The target is the phosphocarrier protein HPr from Desulfovibrionales, a small protein of the bacterial phosphotransferase system. The site considered here is a mostly helical surface bordered by loops.

Target sequence: MDTQTNVSETQRQYLTRRVCVVNELGLHARPAARLAQEAQKFSSRILLKAGAQEVDAKSILDILTLAARNGCGLEIMASGEDAAQAVEHLARLFRTKFQEG

The binder is a nanobody (VHH) with this starting sequence: EVQLLESGGGEVQPGGSLRLSCAASGFTSGYLVESWYRQAPGKQREWVSTIFSGGDTFYAESVKGRFTISRDNAKNTLYLQMSSLRAEDTAVYYCAKLVIPGGGKGSGGPVKLYWGQGTLVTVKP

Folding the sequences together gives this model.
Amino acid sequence: MDTQTNVSETQRQYLTRRVCVVNELGLHARPAARLAQEAQKFSSRILLKAGAQEVDAKSILDILTLAARNGCGLEIMASGEDAAQAVEHLARLFRTKFQEG
Amino acid sequence: EVQLLESGGGEVQPGGSLRLSCAASGFTSGYLVESWYRQAPGKQREWVSTIFSGGDTFYAESVKGRFTISRDNAKNTLYLQMSSLRAEDTAVYYCAKLVIPGGGKGSGGPVKLYWGQGTLVTVKP
């Protein structure tokens, strides 16, 4: 039976990318605001996952509840028509410290 | 205990304006992050706008230039001034307050998040 196909369709709806918080003060107010604003440019559903905790990447307050510190590993999860672009764009934000000088 | 009460919702024509208010009761301390969210029928709750204790404001792309968030510290009231309203703005609007320990520097202490009950905004022809 086609069990693999059913699991693939459900679970493969989310593309994932592992990222790291490299900002010295963590994912605080300004990086969280920038992340939410950039995530909203995509139509995909976008989540951030830290361990068992999953939050809406388009929500500043949700992002802040992660309390992600410097060195914290996260997963960006996206599902939708532009998911690949969303994951790549948001991962770049993490790599560039949300352009905080 | 903190309680949040939204008001100002109602029916409005396209292109119209509304001002939402969120009155807070109870005592809060720490760094405040105050937001408006909305949830349209059949959709997930989405972020609309945020104001930080320091006065910085942020907006979702879909409302930038049309909505203005503000706060009256003396009345402990958060506002959302909405203009140029469109059908896609129809939703239940929620205010939220997040209290961040340690003055907002991402301390290791738990944050405290409070939500209001929501106020309905309907944009109709």

Every structure and binding outcome here is predicted by modelling, not measured. Numbering is sequential along each chain and follows no antibody scheme. Each design makes substitutions in the parent, the best binder so far, and is compared with it.

## Design 1: V33G

V33G removes a side chain in CDR1. The starting nanobody cannot be placed reliably on the target, so its contacts, including those of Val33, are unknown. The variant is expected to be a weaker binder and is dropped. Its placement is also uncertain, though glycine may loosen the loop.

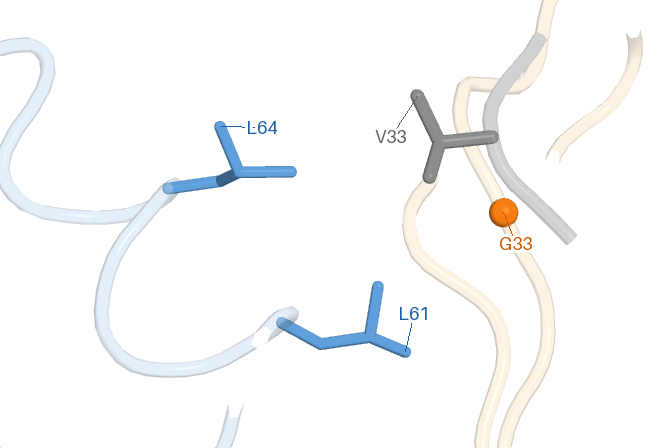
V33G with target Leu61 and Leu64; close-ups show the old side chain in gray, the new in orange and target residues in blue. Dashes in these pictures mark polar contacts in a single prediction; some don't hold up in repeat predictions, and the text doesn't count them.

## Design 2: A96E and L98G

In CDR3, A96E adds a negative charge and L98G removes a hydrophobic side chain. Computed binding goes down. There is still no dependable pose, and the effects of the two substitutions cannot be separated.

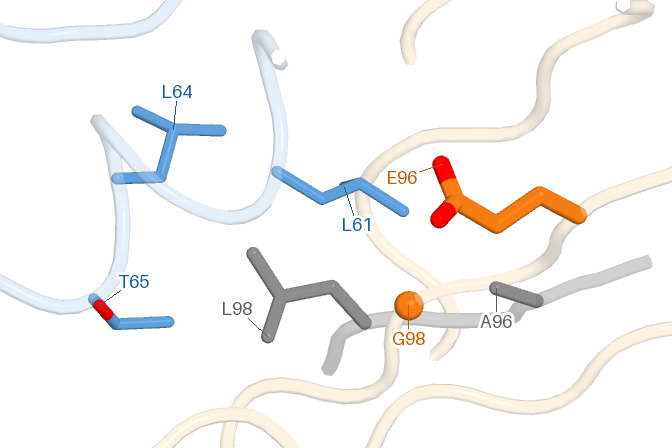
A96E and L98G with target Leu61, Leu64 and Thr65.

## Design 3: S53N

S53N trades a small hydroxyl in CDR2 for a larger amide. The result is a predicted loss, with no reliable contacts to explain it.

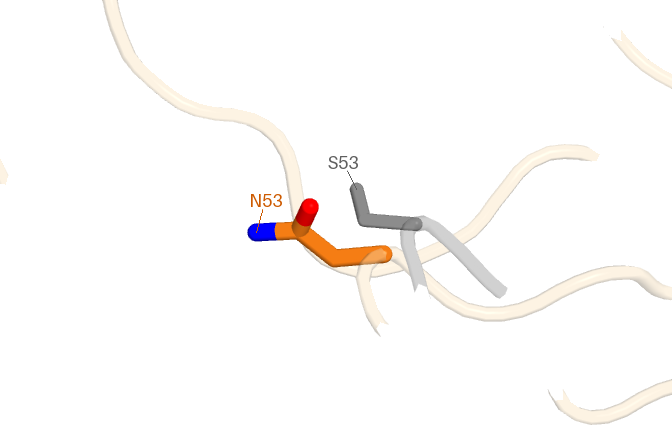
S53N, with no target residue close enough to draw.

## Design 4: F52K

F52K replaces an aromatic ring in CDR2 with a long, positively charged side chain. This is expected to hurt. Lysine's length or charge may be unwelcome, but the binding geometry remains unresolved.

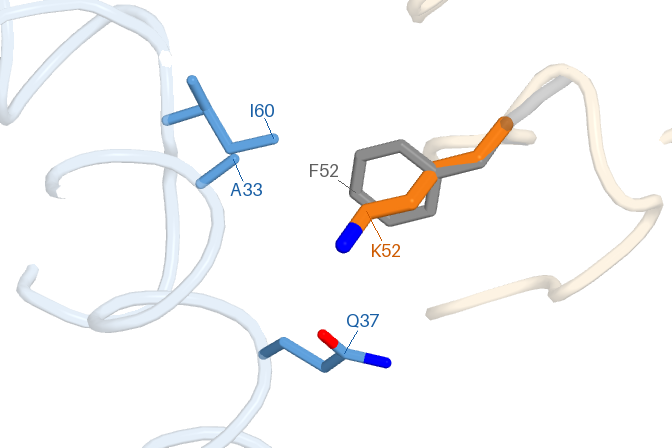
F52K with target Ala33, Gln37 and Ile60, the parent overlaid on the variant's pose.

## Design 5: V33M

V33M puts a longer, flexible hydrophobic residue in place of binder Val33. A weaker binder is predicted, again without a settled pose. Since glycine also loses, valine's compact, branched shape may suit the position.

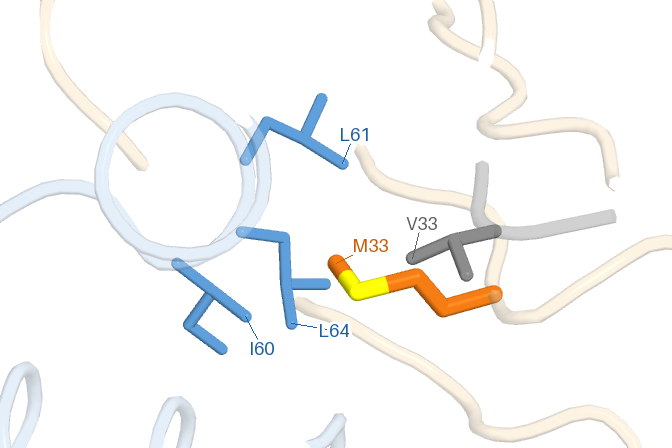
V33M with target Ile60, Leu61 and Leu64.

## Design 6: A96K

A96K brings a positive charge to the base of CDR3. Computed binding falls. No contacts can be assigned, though a long, charged side chain may fit poorly into alanine's space.

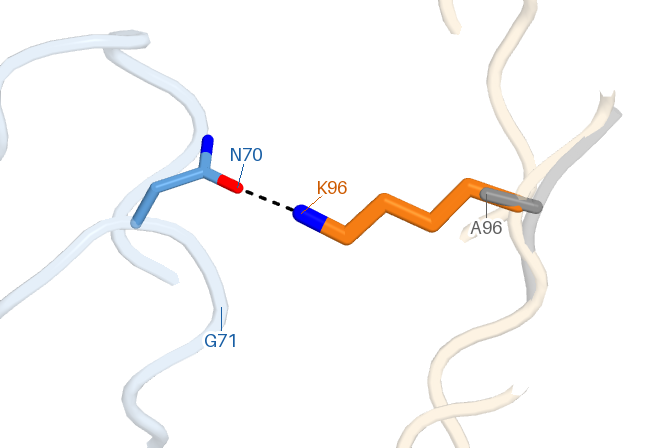
A96K with target Asn70 and Gly71, the parent overlaid on the variant's pose.

## Design 7: T50I

T50I keeps a branched side chain in CDR2 but makes it larger and nonpolar. The substitution is expected to hurt, for reasons the uncertain pose leaves open. The starting sequence is still the parent.

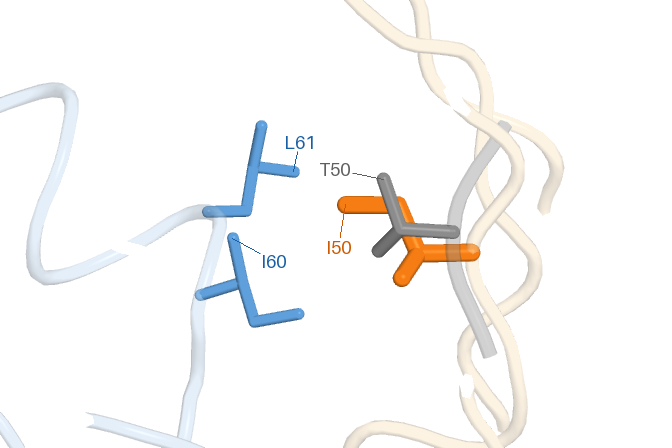
T50I with target Ile60 and Leu61.

## Design 8: Y59G

Y59G removes a large CDR2 side chain whose contacts are likewise unknown. Computed binding goes up, and this design becomes the parent. The nanobody now has a credible pose, with Gly59 lightly touching target Gln37. The tyrosine may have obstructed a close approach to that helix.

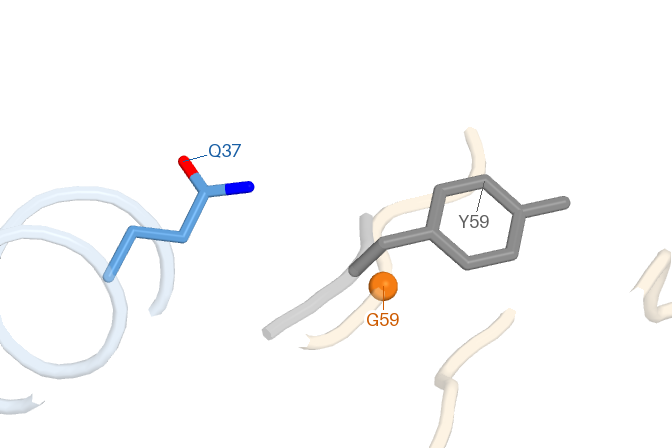
Y59G with target Gln37.

## Design 9: S35W and G104Q

S35W enlarges a CDR1 serine that packs against target Leu61, while G104Q alters a CDR3 glycine that grazes target His28. The predicted loss is large, and neither is kept. The variant has no reliable pose. Tryptophan could crowd Leu61, but either substitution may be responsible.

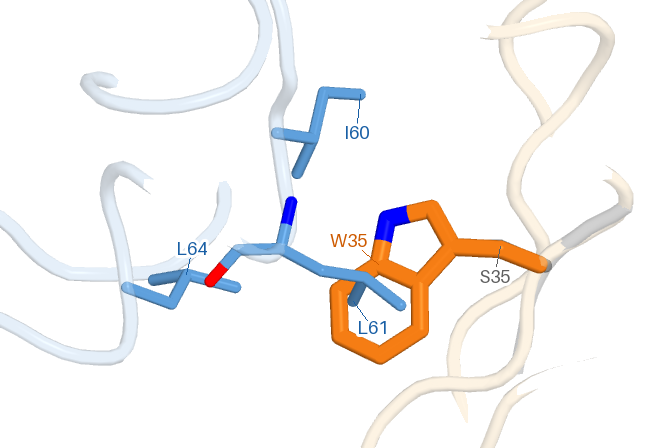
S35W with target Ile60, Leu61 and Leu64, the variant overlaid on the parent's pose.

## Design 10: I100L

I100L moves the branch point of a CDR3 residue that just reaches target Leu64. Predicted binding is about the same, so the parent stays. Leu100 makes no consistent target contact, which suggests that the original one contributes little.

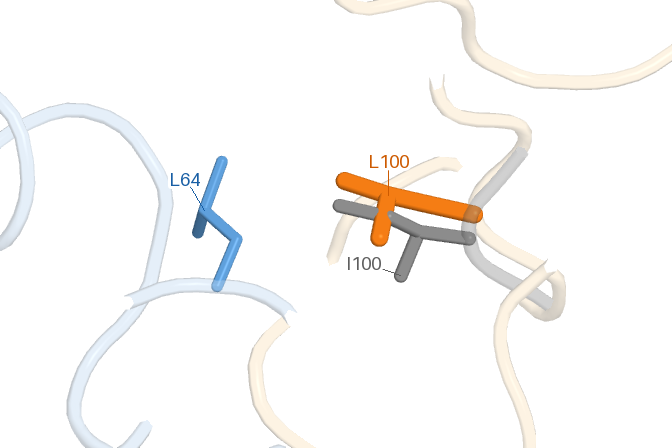
I100L with target Leu64.

## Design 11: D56E and K105S

D56E lengthens a CDR2 acid that forms a salt bridge with target Arg30. K105S shortens a CDR3 residue that brushes target Leu25. Computed binding hardly moves, and the pair is set aside. Glu56 keeps the bridge, Ser105 has no lasting contact, and binder Phe58 gains packing against target Gln37. Either acid seems able to pair with the arginine.

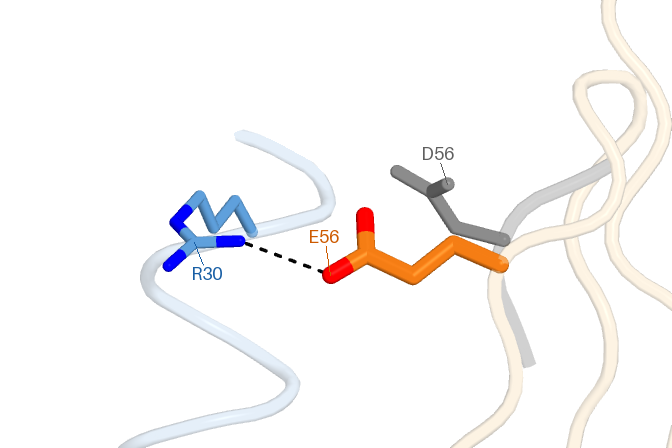
D56E with target Arg30.

## Design 12: F52I

F52I replaces the ring that lies against target Ala29, Ala33 and Ile60 with a smaller, branched side chain. This design is expected to be a much stronger binder and becomes the parent, retaining Y59G. Ile52 packs against Ala29 alone. A residue that touches more is not necessarily a better fit: removing the ring may let the surrounding surfaces settle together.

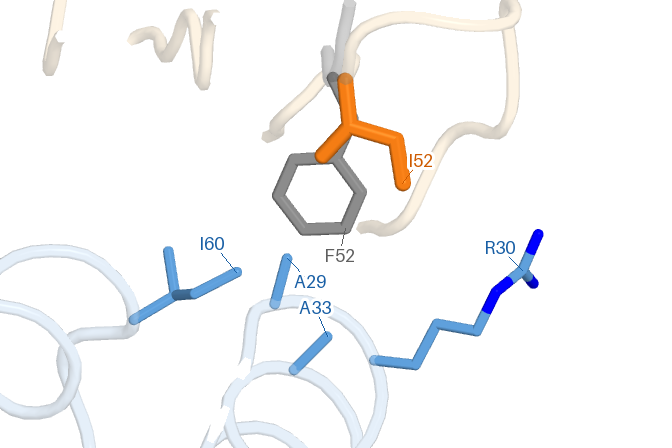
F52I with target Ala29, Arg30, Ala33 and Ile60.

## Design 13: S35M

S35M puts methionine where binder Ser35 rests against target Leu61. Computed binding drops sharply, so serine stays. The pose becomes uncertain, as it does in the design containing Trp35. Here the substitution acts alone, giving firmer grounds to infer that there is little room beside Leu61.

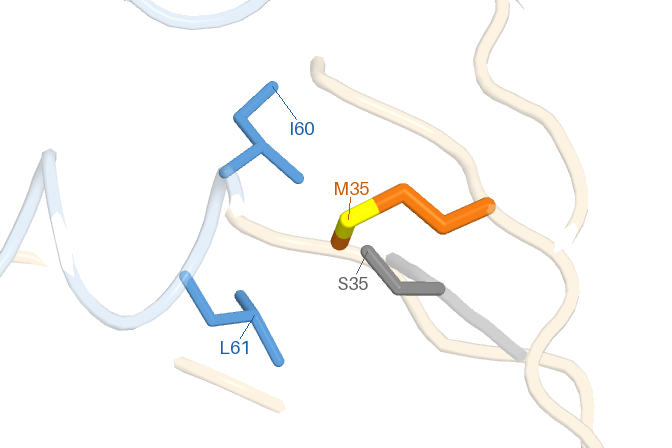
S35M with target Ile60 and Leu61.

## Design 14: I100F and K105I

I100F adds a ring to CDR3, and K105I exchanges a charge for a hydrophobic side chain. In this parent, Ile100 has no stable target contact and Lys105 only skims target Leu25. The pair is expected to help and is carried forward.

Phe100 packs against target Leu64, and Ile105 against target His28. Binder Phe58 also gains packing with target Ala29, as does binder Leu98 with target Thr65. Broader nonpolar contact is a likely reason, though neither substitution can be credited alone.

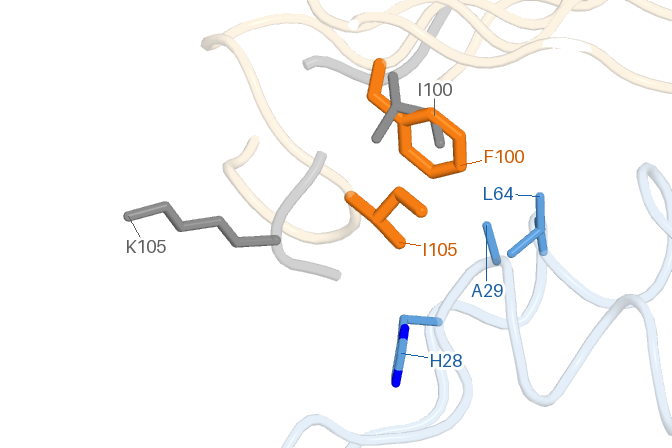
I100F and K105I with target His28, Ala29 and Leu64, the parent overlaid on the variant's pose.

## Design 15: I52D

I52D places a short acid where isoleucine packs against target Ala29. Predicted binding is essentially unchanged, and Ile52 stays. Asp52 only grazes Ala29. Elsewhere, binder Phe100 gains target Ala67 and binder Ile105 gains target Ala68 and Arg69, while binder Leu98 loses its packing with target Thr65. These shifts may offset one another. Taken with phenylalanine and lysine, the result suggests that compactness matters more than hydrophobicity at position 52.

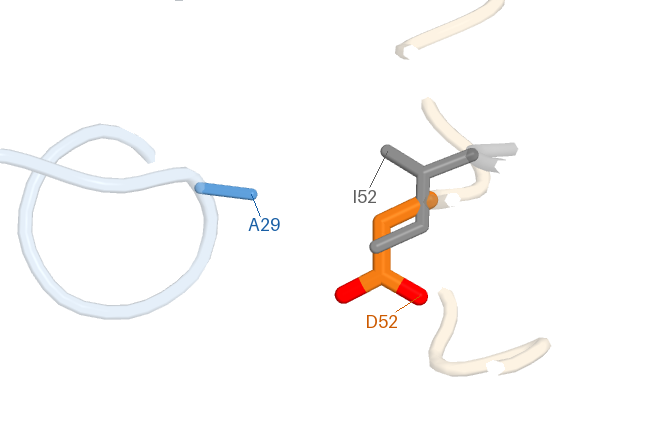
I52D with target Ala29.

## Design 16: V111S

V111S swaps a CDR3 valine that sits against target Thr65 for a small polar residue. It brings a predicted gain and is kept in the new parent. Ser111 touches Thr65 only lightly, so added packing at this position is not the explanation. Serine may ease crowding or suit a partly exposed spot.

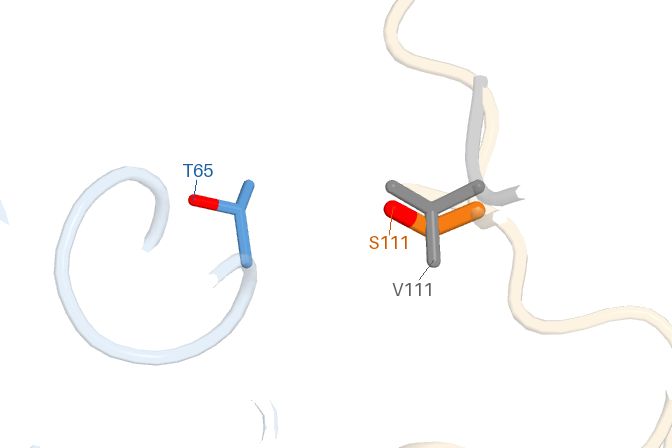
V111S with target Thr65.

## Design 17: F58L

F58L shrinks a CDR2 residue whose ring spans target Ala29, Arg30 and Ala33. The variant is expected to be a far weaker binder and is discarded. Leu58 still meets both alanines but loses Arg30. The flat ring probably supports that arginine, the salt bridge partner of binder Asp56, in a way leucine cannot.

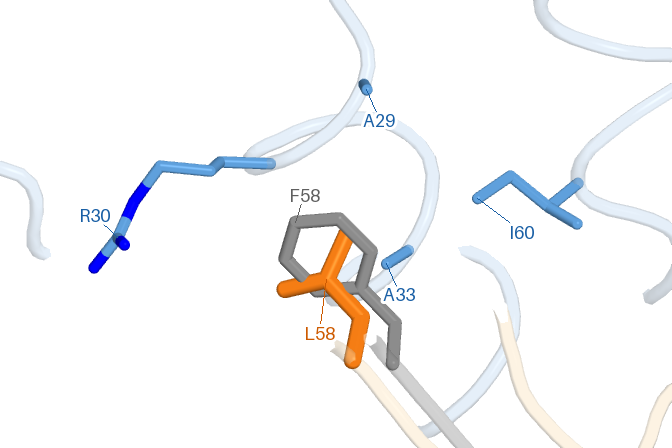
F58L with target Ala29, Arg30, Ala33 and Ile60.

## The best design and what the target favors

Design 16 is the best overall. It carries F52I, Y59G, I100F, K105I and V111S, has a confidently modelled interface, and is expected to be a much stronger binder than the start.

Its sequence: EVQLLESGGGEVQPGGSLRLSCAASGFTSGYLVESWYRQAPGKQREWVSTIISGGDTFGAESVKGRFTISRDNAKNTLYLQMSSLRAEDTAVYYCAKLVFPGGGIGSGGPSKLYWGQGTLVTVKP

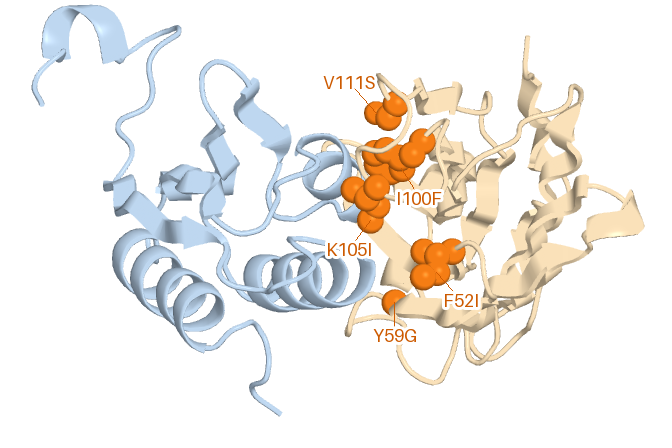
The final complex, with the target in pale blue, the binder in pale orange and side chains that differ from the start as orange spheres.

The predictions favor a binder that closely covers the target's hydrophobic Ile60, Leu61 and Leu64. Binder Val33, Ser35, Thr50, Leu98 and Phe100 share this task. The framework contributes too: Tyr37 hydrogen-bonds to target Ser59 and the Leu61 backbone, while Trp47 lies against target Ala33, Ala36, Gln37 and Ile60 and makes a backbone hydrogen bond to Gln40. Neither framework residue is varied here.

Along the target helix bearing Ala29 and Arg30, the models favor a compact residue at binder position 52, an acid at 56 and phenylalanine at 58. They prefer glycine to tyrosine at 59, where the backbone hydrogen-bonds to target Gln37. In CDR3 they favor Phe100 together with Ile105, which covers target His28 and Ala67, and a small serine at 111.

The clearest things to avoid are bulk at binder position 35 and loss of the ring at 58, both large predicted losses, along with phenylalanine at 52. Glycine or methionine at 33, isoleucine at 50 and lysine at 52 or 96 are also expected to hurt, although that evidence comes from designs whose poses are uncertain.